# Designing a minibinder against a VapC family toxin

The chemical problem at this site is how to cover a largely hydrophobic, mostly helical surface while accommodating the polar and positively charged side chains among it. The target is a type II toxin-antitoxin system VapC family toxin from an Acidobacteriota bacterium, possibly a single domain of the protein. All structures and binding effects here are computed predictions, not experimental measurements.

Target sequence: MRILLDTHVLIWYLEGNQGLSRTNRQKIVDPDNEIFFSLAGFWEIAIKAGTNKLKISRSLSEILQQLSAQSIQVLNIQPGHILQLATLPFHHRDPFDRMMIAQAQVEFLPVLTHDSAFADYGIKLI

Starting binder, 64 residues: SEEGRRRRRYQRKRRGNKRLARTFVENGSLTLEELMEFLEEMADDDDDDEYEDFYMFIAAAANA

Predicted structure:
């Protein structure tokens, strides 16, 4: 199955944080699943890691090395994602989450997230 | 001066975002490598508007 991770889920997974349930961790490590992480999430990490708004212990280069080692694919941003983003209702203020939602809609990707606000956009949540 | 430093910083950010959006339009995507190059150019520790660069990119990409 194809799965798009939100930023917090990715961070919990990489750091071994128990905020990510055992069942969801098993889905990410399952070799039959294709795991994606949005380029918008990387942008979010890069900006927020210099503040207290995102608690992360790893550098951006360490995260990239781990993504490659874990076969987690980076989902680039494309014109279709920008166009879809423009259509989203304002249930959500975070522009990075909005881009992830737009990408999930365009690419038909279920999203693994603990943020219930994602449900407001009619995408499949895991 | 502090004001002069802020103006130069803002101008670098504006130029960086414009280049990123142009690359996006020309290549048909924004890739990890392009984003990483942009972020290295924009390493600025006093940016209190964390969403501004992302919004500027979206607006520029949508209008290109």
């Amino acid at each position: 199955m194809r799965i798009l991770l939100d930023t917090h889920v990715l961070i919990w997974y990489l750091e071994g944080n128990q905020g990510l349930s055992r069942t969801n961790r098993q889905k990410i490590v399952d070799p039959d699943n294709e795991i994606f992480f949005s380029l918008a999430g990387f942008w979010e990490i890069a900006i927020k890691a210099g503040t207290n708004k995102l608690k992360i212990s790893r550098s951006l280069s360490e995260i990239l090395q781990q993504l490659s080692a874990q076969s987690i694919q980076v989902l680039n941003i494309q014109p279709g994602h920008i166009l879809q983003l423009a259509t989203l209702p304002f249930h959500h203020r975070d522009p990075f989450d909005r881009m992830m939602i737009a990408q999930a809609q365009v690419e038909f990707l279920p999203v693994l997230t603990h943020d219930s606000a994602f449900a407001d956009y009619g995408i499949k949540l895991i | 001066s502090e004001e002069g430093r802020r103006r130069r910083r803002y101008q670098r950010k504006r130029r960086g975002n414009k280049r990123l959006a142009r690359t996006f339009v020309e290549n048909g995507s924004l890739t990890l490598e392009e984003l990483m190059e942009f972020l290295e150019e924009m390493a600025d520790d006093d940016d209190d508007d964390e969403y501004e660069d992302f919004y500027m990119f979206i607006a520029a990409a949508a209008n290109a």

The binder meets the target with three helices and a loop. Every replacement is in the binder, and each variant is compared with the parent sequence, the best design up to that point.

## 1. Glu50→Phe

Glu50→Phe is predicted to leave binding essentially unchanged. The glutamate, in helix 3, lies against target Ile47 and Lys48 and forms a salt bridge with target Lys53. Phenylalanine gives up the charge pairing but contacts the same residues plus target Thr51, so added packing may offset the loss. Glu50 stays.

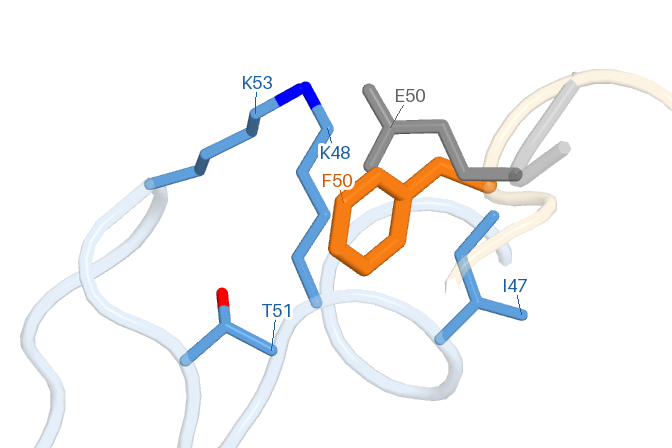
Glu50→Phe beside target Ile47, Lys48, Thr51 and Lys53, with the old side chain gray, the new one orange and target residues blue. Throughout, dashed lines are the polar contacts of just the one model drawn; the text counts only contacts that most of the models share.

## 2. Thr31→Met and Tyr55→Trp

Together, Thr31→Met and Tyr55→Trp are computed to be strongly unfavorable. In the parent sequence, loop residue Thr31 rests on target Asn76, and Tyr55 in helix 3 on target Pro95. The variant has no reliable pose. Either larger side chain might crowd the interface, and both are dropped.

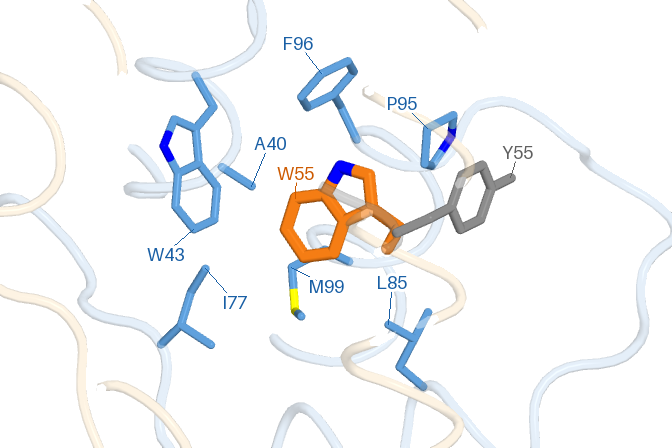
Tyr55→Trp, with target residues including Trp43, Leu85, Pro95 and Phe96.

## 3. Phe24→Met

The predicted effect of Phe24→Met is positive. Both side chains reach from helix 1 to target Ile77, Gln78, Pro79 and Ile82, but flexible methionine may fit this uneven patch better than a rigid ring. Elsewhere, binder Ala61 gains contact with target Ile82, while binder Leu30 loses its packing on target Trp43 and Ile77, and binder Glu50 leaves target Lys48. Met24 enters the parent sequence.

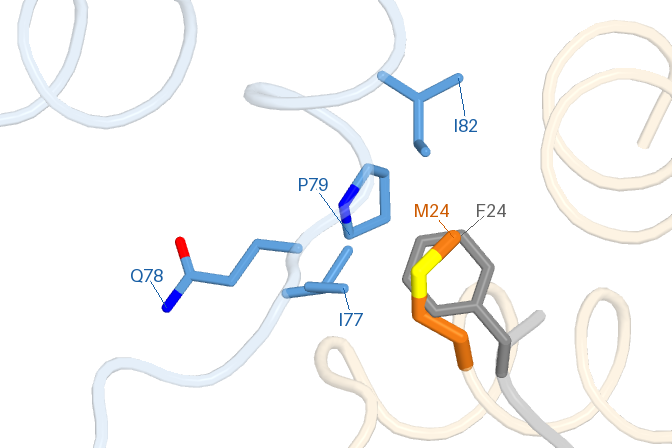
Phe24→Met beside target Ile77, Gln78, Pro79 and Ile82.

## 4. Glu50→Pro

Glu50→Pro is predicted to improve binding. Proline exchanges the salt bridge with target Lys53 for nonpolar contact with target Ile47. Binder Tyr51 also gains target Ile47, losing target Pro95 and a hydrogen bond to target Lys48, and binder Leu39 meets target Trp43. Since phenylalanine also touched Ile47 without benefit, proline's backbone rigidity may be what helps. Pro50 is carried forward.

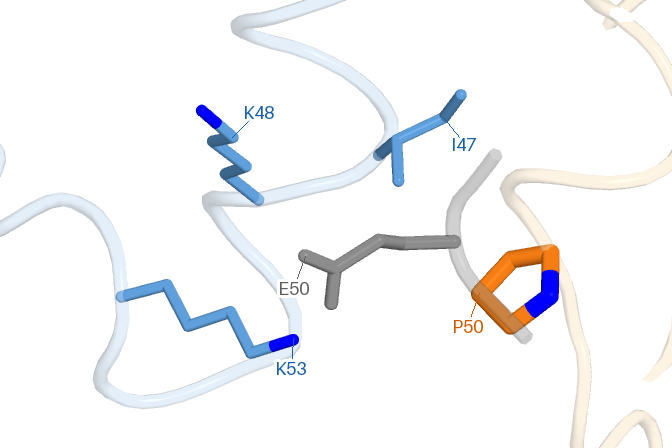
Glu50→Pro near target Ile47, Lys48 and Lys53.

## 5. Phe57→Trp

For Phe57→Trp, the predicted effect is negative. In helix 3, tryptophan keeps the phenylalanine's contacts with target Trp43 and Ile77 and extends to target Ile82. However, binder Leu20 loses contact with target Trp43, suggesting that the larger ring disturbs neighboring packing. Phe57 is retained.

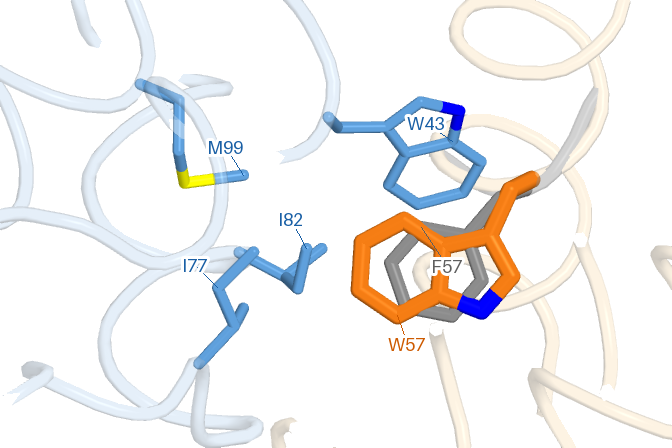
Phe57→Trp among target Trp43, Ile77, Ile82 and Met99.

## 6. Leu30→Trp

Leu30→Trp is predicted to impair binding severely. This loop leucine sits against target Leu39, and its backbone hydrogen-bonds to the backbone of target Ile77. No dependable pose emerges with tryptophan, perhaps because its bulk prevents the close approach that backbone pairing requires. Leu30 stays.

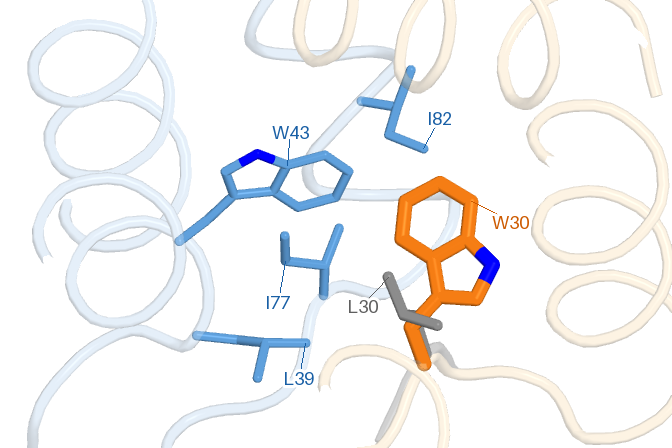
Leu30→Trp with target Leu39, Trp43, Ile77 and Ile82.

## 7. Glu26→Arg and Tyr51→Gln

The combination of Glu26→Arg and Tyr51→Gln is computed to be favorable. Position 26, in helix 1, makes no persistent target contact with either side chain. In helix 3, Gln51 keeps the tyrosine's contacts with target Ile47 and Phe96 but trades target Lys48 for Pro95. Binder Leu32 also picks up target Val74. The gain could reflect the slimmer glutamine, the charge reversal at 26, or both. Both replacements join the parent sequence.

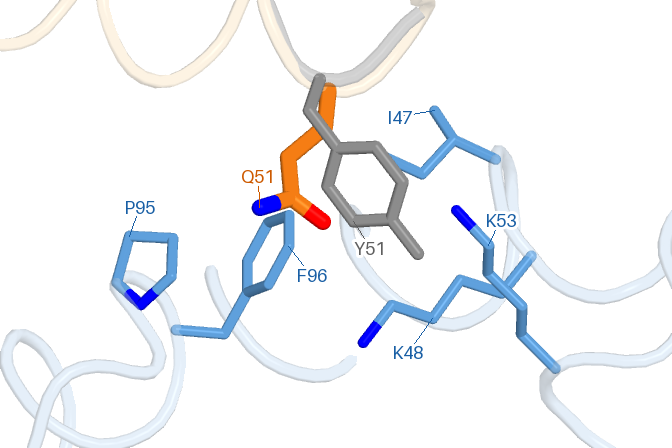
Tyr51→Gln among target Ile47, Lys48, Lys53, Pro95 and Phe96.

## 8. Leu20→Tyr

Leu20→Tyr has a strongly negative predicted effect. The leucine, in helix 1, lies against target Trp43, whereas the tyrosine variant cannot be placed with confidence. A longer, rigid ring with a hydroxyl may not fit among the binder side chains surrounding that tryptophan. Leu20 is kept.

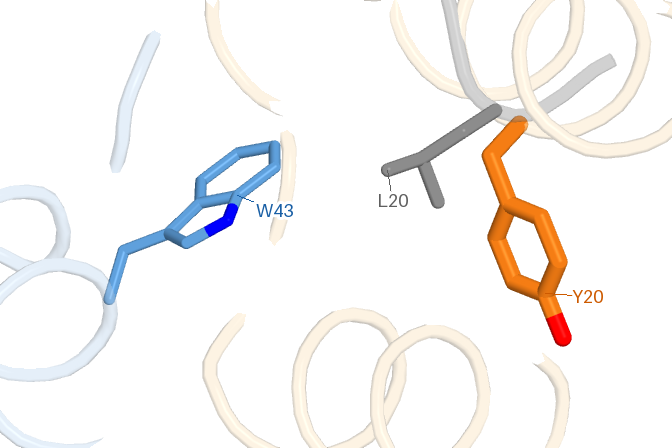
Leu20→Tyr next to target Trp43.

## 9. Tyr55→Asp

Tyr55→Asp is computed to be neutral. Tyrosine rests on target Pro95, which the short aspartate only grazes. That ring contact therefore seems to contribute little, although Tyr55 remains in the parent sequence.

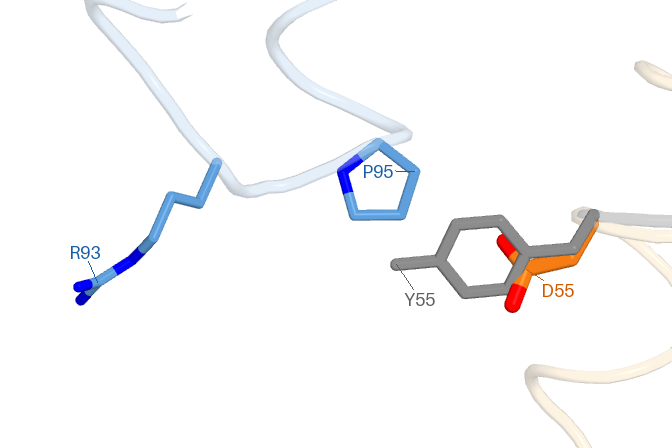
Tyr55→Asp near target Arg93 and Pro95.

## 10. Asp53→Phe

Asp53→Phe is computed to be highly unfavorable. Either side chain at this helix 3 position only brushes target Trp43, and the variant adds a contact between binder Met36 and target Leu60. These contacts do not explain the loss. Asp53 stays.

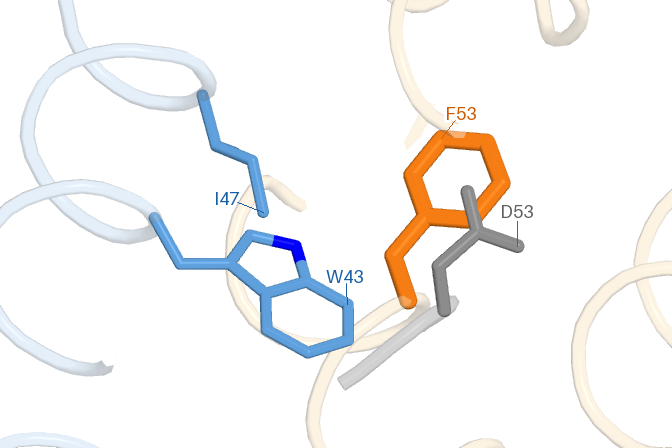
Asp53→Phe near target Trp43 and Ile47.

## 11. Leu32→Met

The predicted effect of Leu32→Met is negligible. From helix 2, both side chains contact target Leu39, Phe42, Leu64 and Val74, so this hydrophobic patch appears to accept either shape. Added contacts of binder Leu30 with target Ile77 and binder Phe38 with target Trp43 bring no evident benefit. Leu32 is retained.

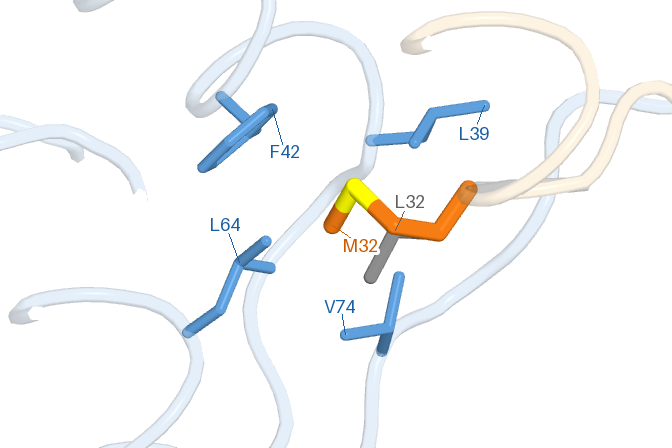
Leu32→Met against target Leu39, Phe42, Leu64 and Val74.

## 12. Phe54→Tyr

Phe54→Tyr is predicted neither to improve nor to impair binding appreciably. The phenylalanine, in helix 3, nestles among target Ala40, Trp43, Pro95, Phe96 and Met99. Tyrosine loses Met99 but hydrogen-bonds to the backbone of Pro95, which may just repay the cost of taking its hydroxyl out of water. Binder Phe38 also gains target Trp43. Phe54 stays.

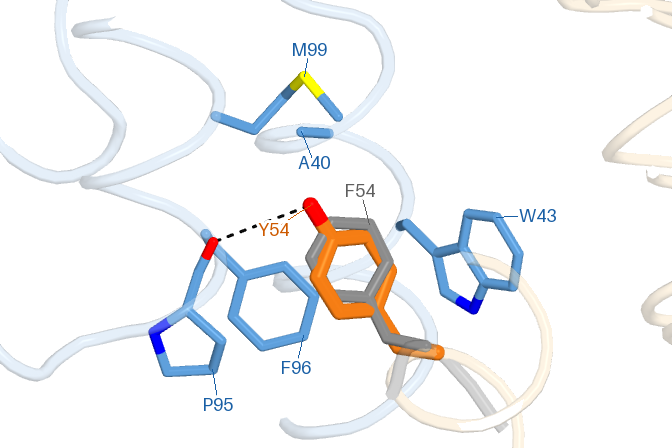
Phe54→Tyr among target Ala40, Trp43, Pro95, Phe96 and Met99.

## 13. Ala61→Ser

Ala61→Ser makes little predicted difference. Both small side chains touch target Ile82 from helix 3, so a hydroxyl seems tolerable here. Binder Phe38 again meets target Trp43, and the parent sequence keeps Ala61.

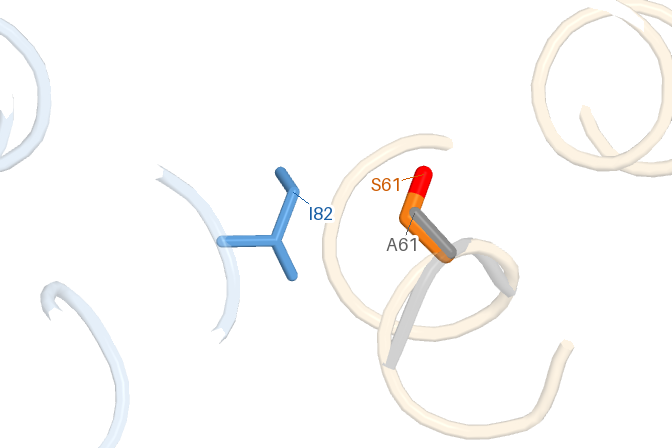
Ala61→Ser beside target Ile82.

## 14. Ser29→Asp and Ala61→Arg

Ser29→Asp with Ala61→Arg is predicted to impair binding substantially. Loop residue Ser29 only skims target Asn76, Ile77 and Gln78, whereas aspartate settles against Asn76 and Gln78. Arg61 keeps the contact with target Ile82. Binder Leu30 gains target Trp43 and Ile77, and binder Phe38 gains Trp43 too. Placing charges against uncharged partners may outweigh this extra packing, but neither replacement can be singled out. Both are discarded.

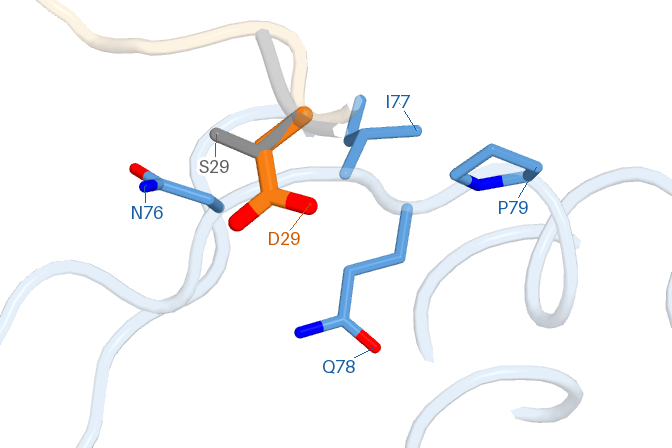
Ser29→Asp alongside target Asn76, Ile77, Gln78 and Pro79.

## 15. Ile58→Thr and Ala62→Gly

The predicted effect of Ile58→Thr with Ala62→Gly is sharply negative. In helix 3 of the parent sequence, Ile58 contacts target Leu85 and Ala62 lightly touches target Ile82. The variant yields no trustworthy pose. Threonine offers less nonpolar surface and glycine tends to weaken helices, so either could contribute. Neither is kept.

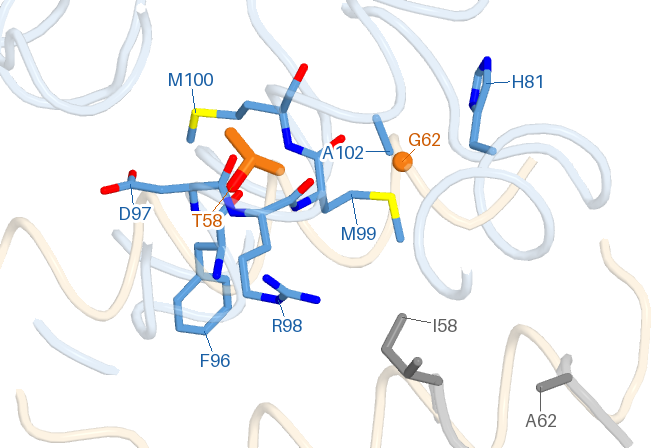
Ile58→Thr and Ala62→Gly laid onto the parent's pose, with target residues including His81, Phe96 and Met99.

## 16. Leu30→Asn and Phe54→Met

Leu30→Asn and Phe54→Met together are computed to be very unfavorable. With no well-defined pose, the cause is uncertain. Asparagine puts a polar amide where leucine met target Leu39, and methionine removes the ring that sat between target Trp43 and Phe96. The parent sequence stands.

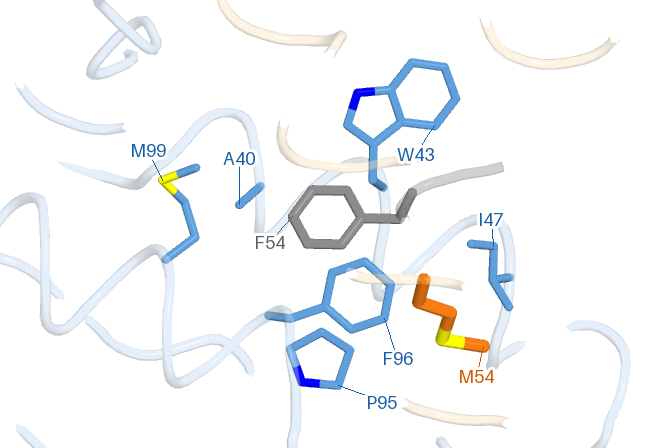
Phe54→Met with target Ala40, Trp43, Ile47, Pro95, Phe96 and Met99.

## What the predictions favor

The best design is variant 7, carrying Phe24→Met, Glu26→Arg, Glu50→Pro and Tyr51→Gln. It is predicted to bind far better than the starting design, with a confidently modelled interface.

Final sequence: SEEGRRRRRYQRKRRGNKRLARTMVRNGSLTLEELMEFLEEMADDDDDDPQEDFYMFIAAAANA

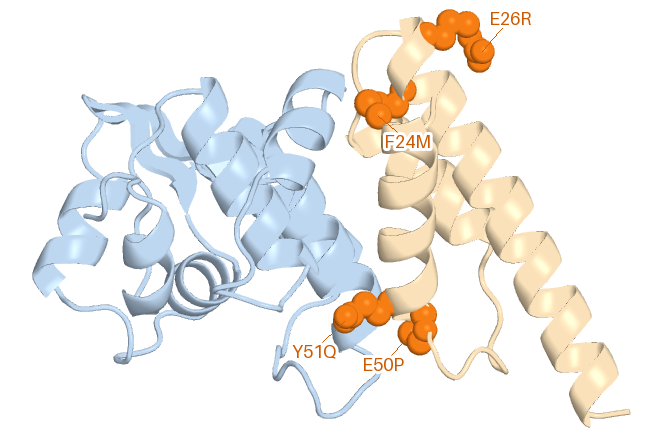
The final complex, with the target pale blue, the binder pale orange and side chains that differ from the start as orange spheres.

The predictions favor a well-fitted hydrophobic surface around target Trp43, supplied by binder Leu20, Leu35, Leu39, Phe54 and Phe57. Binder position 54 accepts phenylalanine or tyrosine, and position 32 takes leucine or methionine against target Leu39, Phe42, Leu64 and Val74. Binder Leu30, whose backbone pairs with target Ile77, and Ile58, against target Leu85, are best preserved.

Methionine at binder position 24 is preferred to phenylalanine beside target Pro79 and Ile82, while alanine or serine serves at 61. Near target Ile47, the predictions favor binder Pro50 over a salt-bridging glutamate, and Gln51 in combination with Arg26. Position 55 tolerates losing its ring.

The clearest thing to avoid is added aromatic bulk at binder positions 20, 30, 53 and 57. Paired replacements also caution against introducing charges at 29 and 61 or trimming side chains at 58 and 62. On this target, extra contacts alone are a poor guide to predicted binding.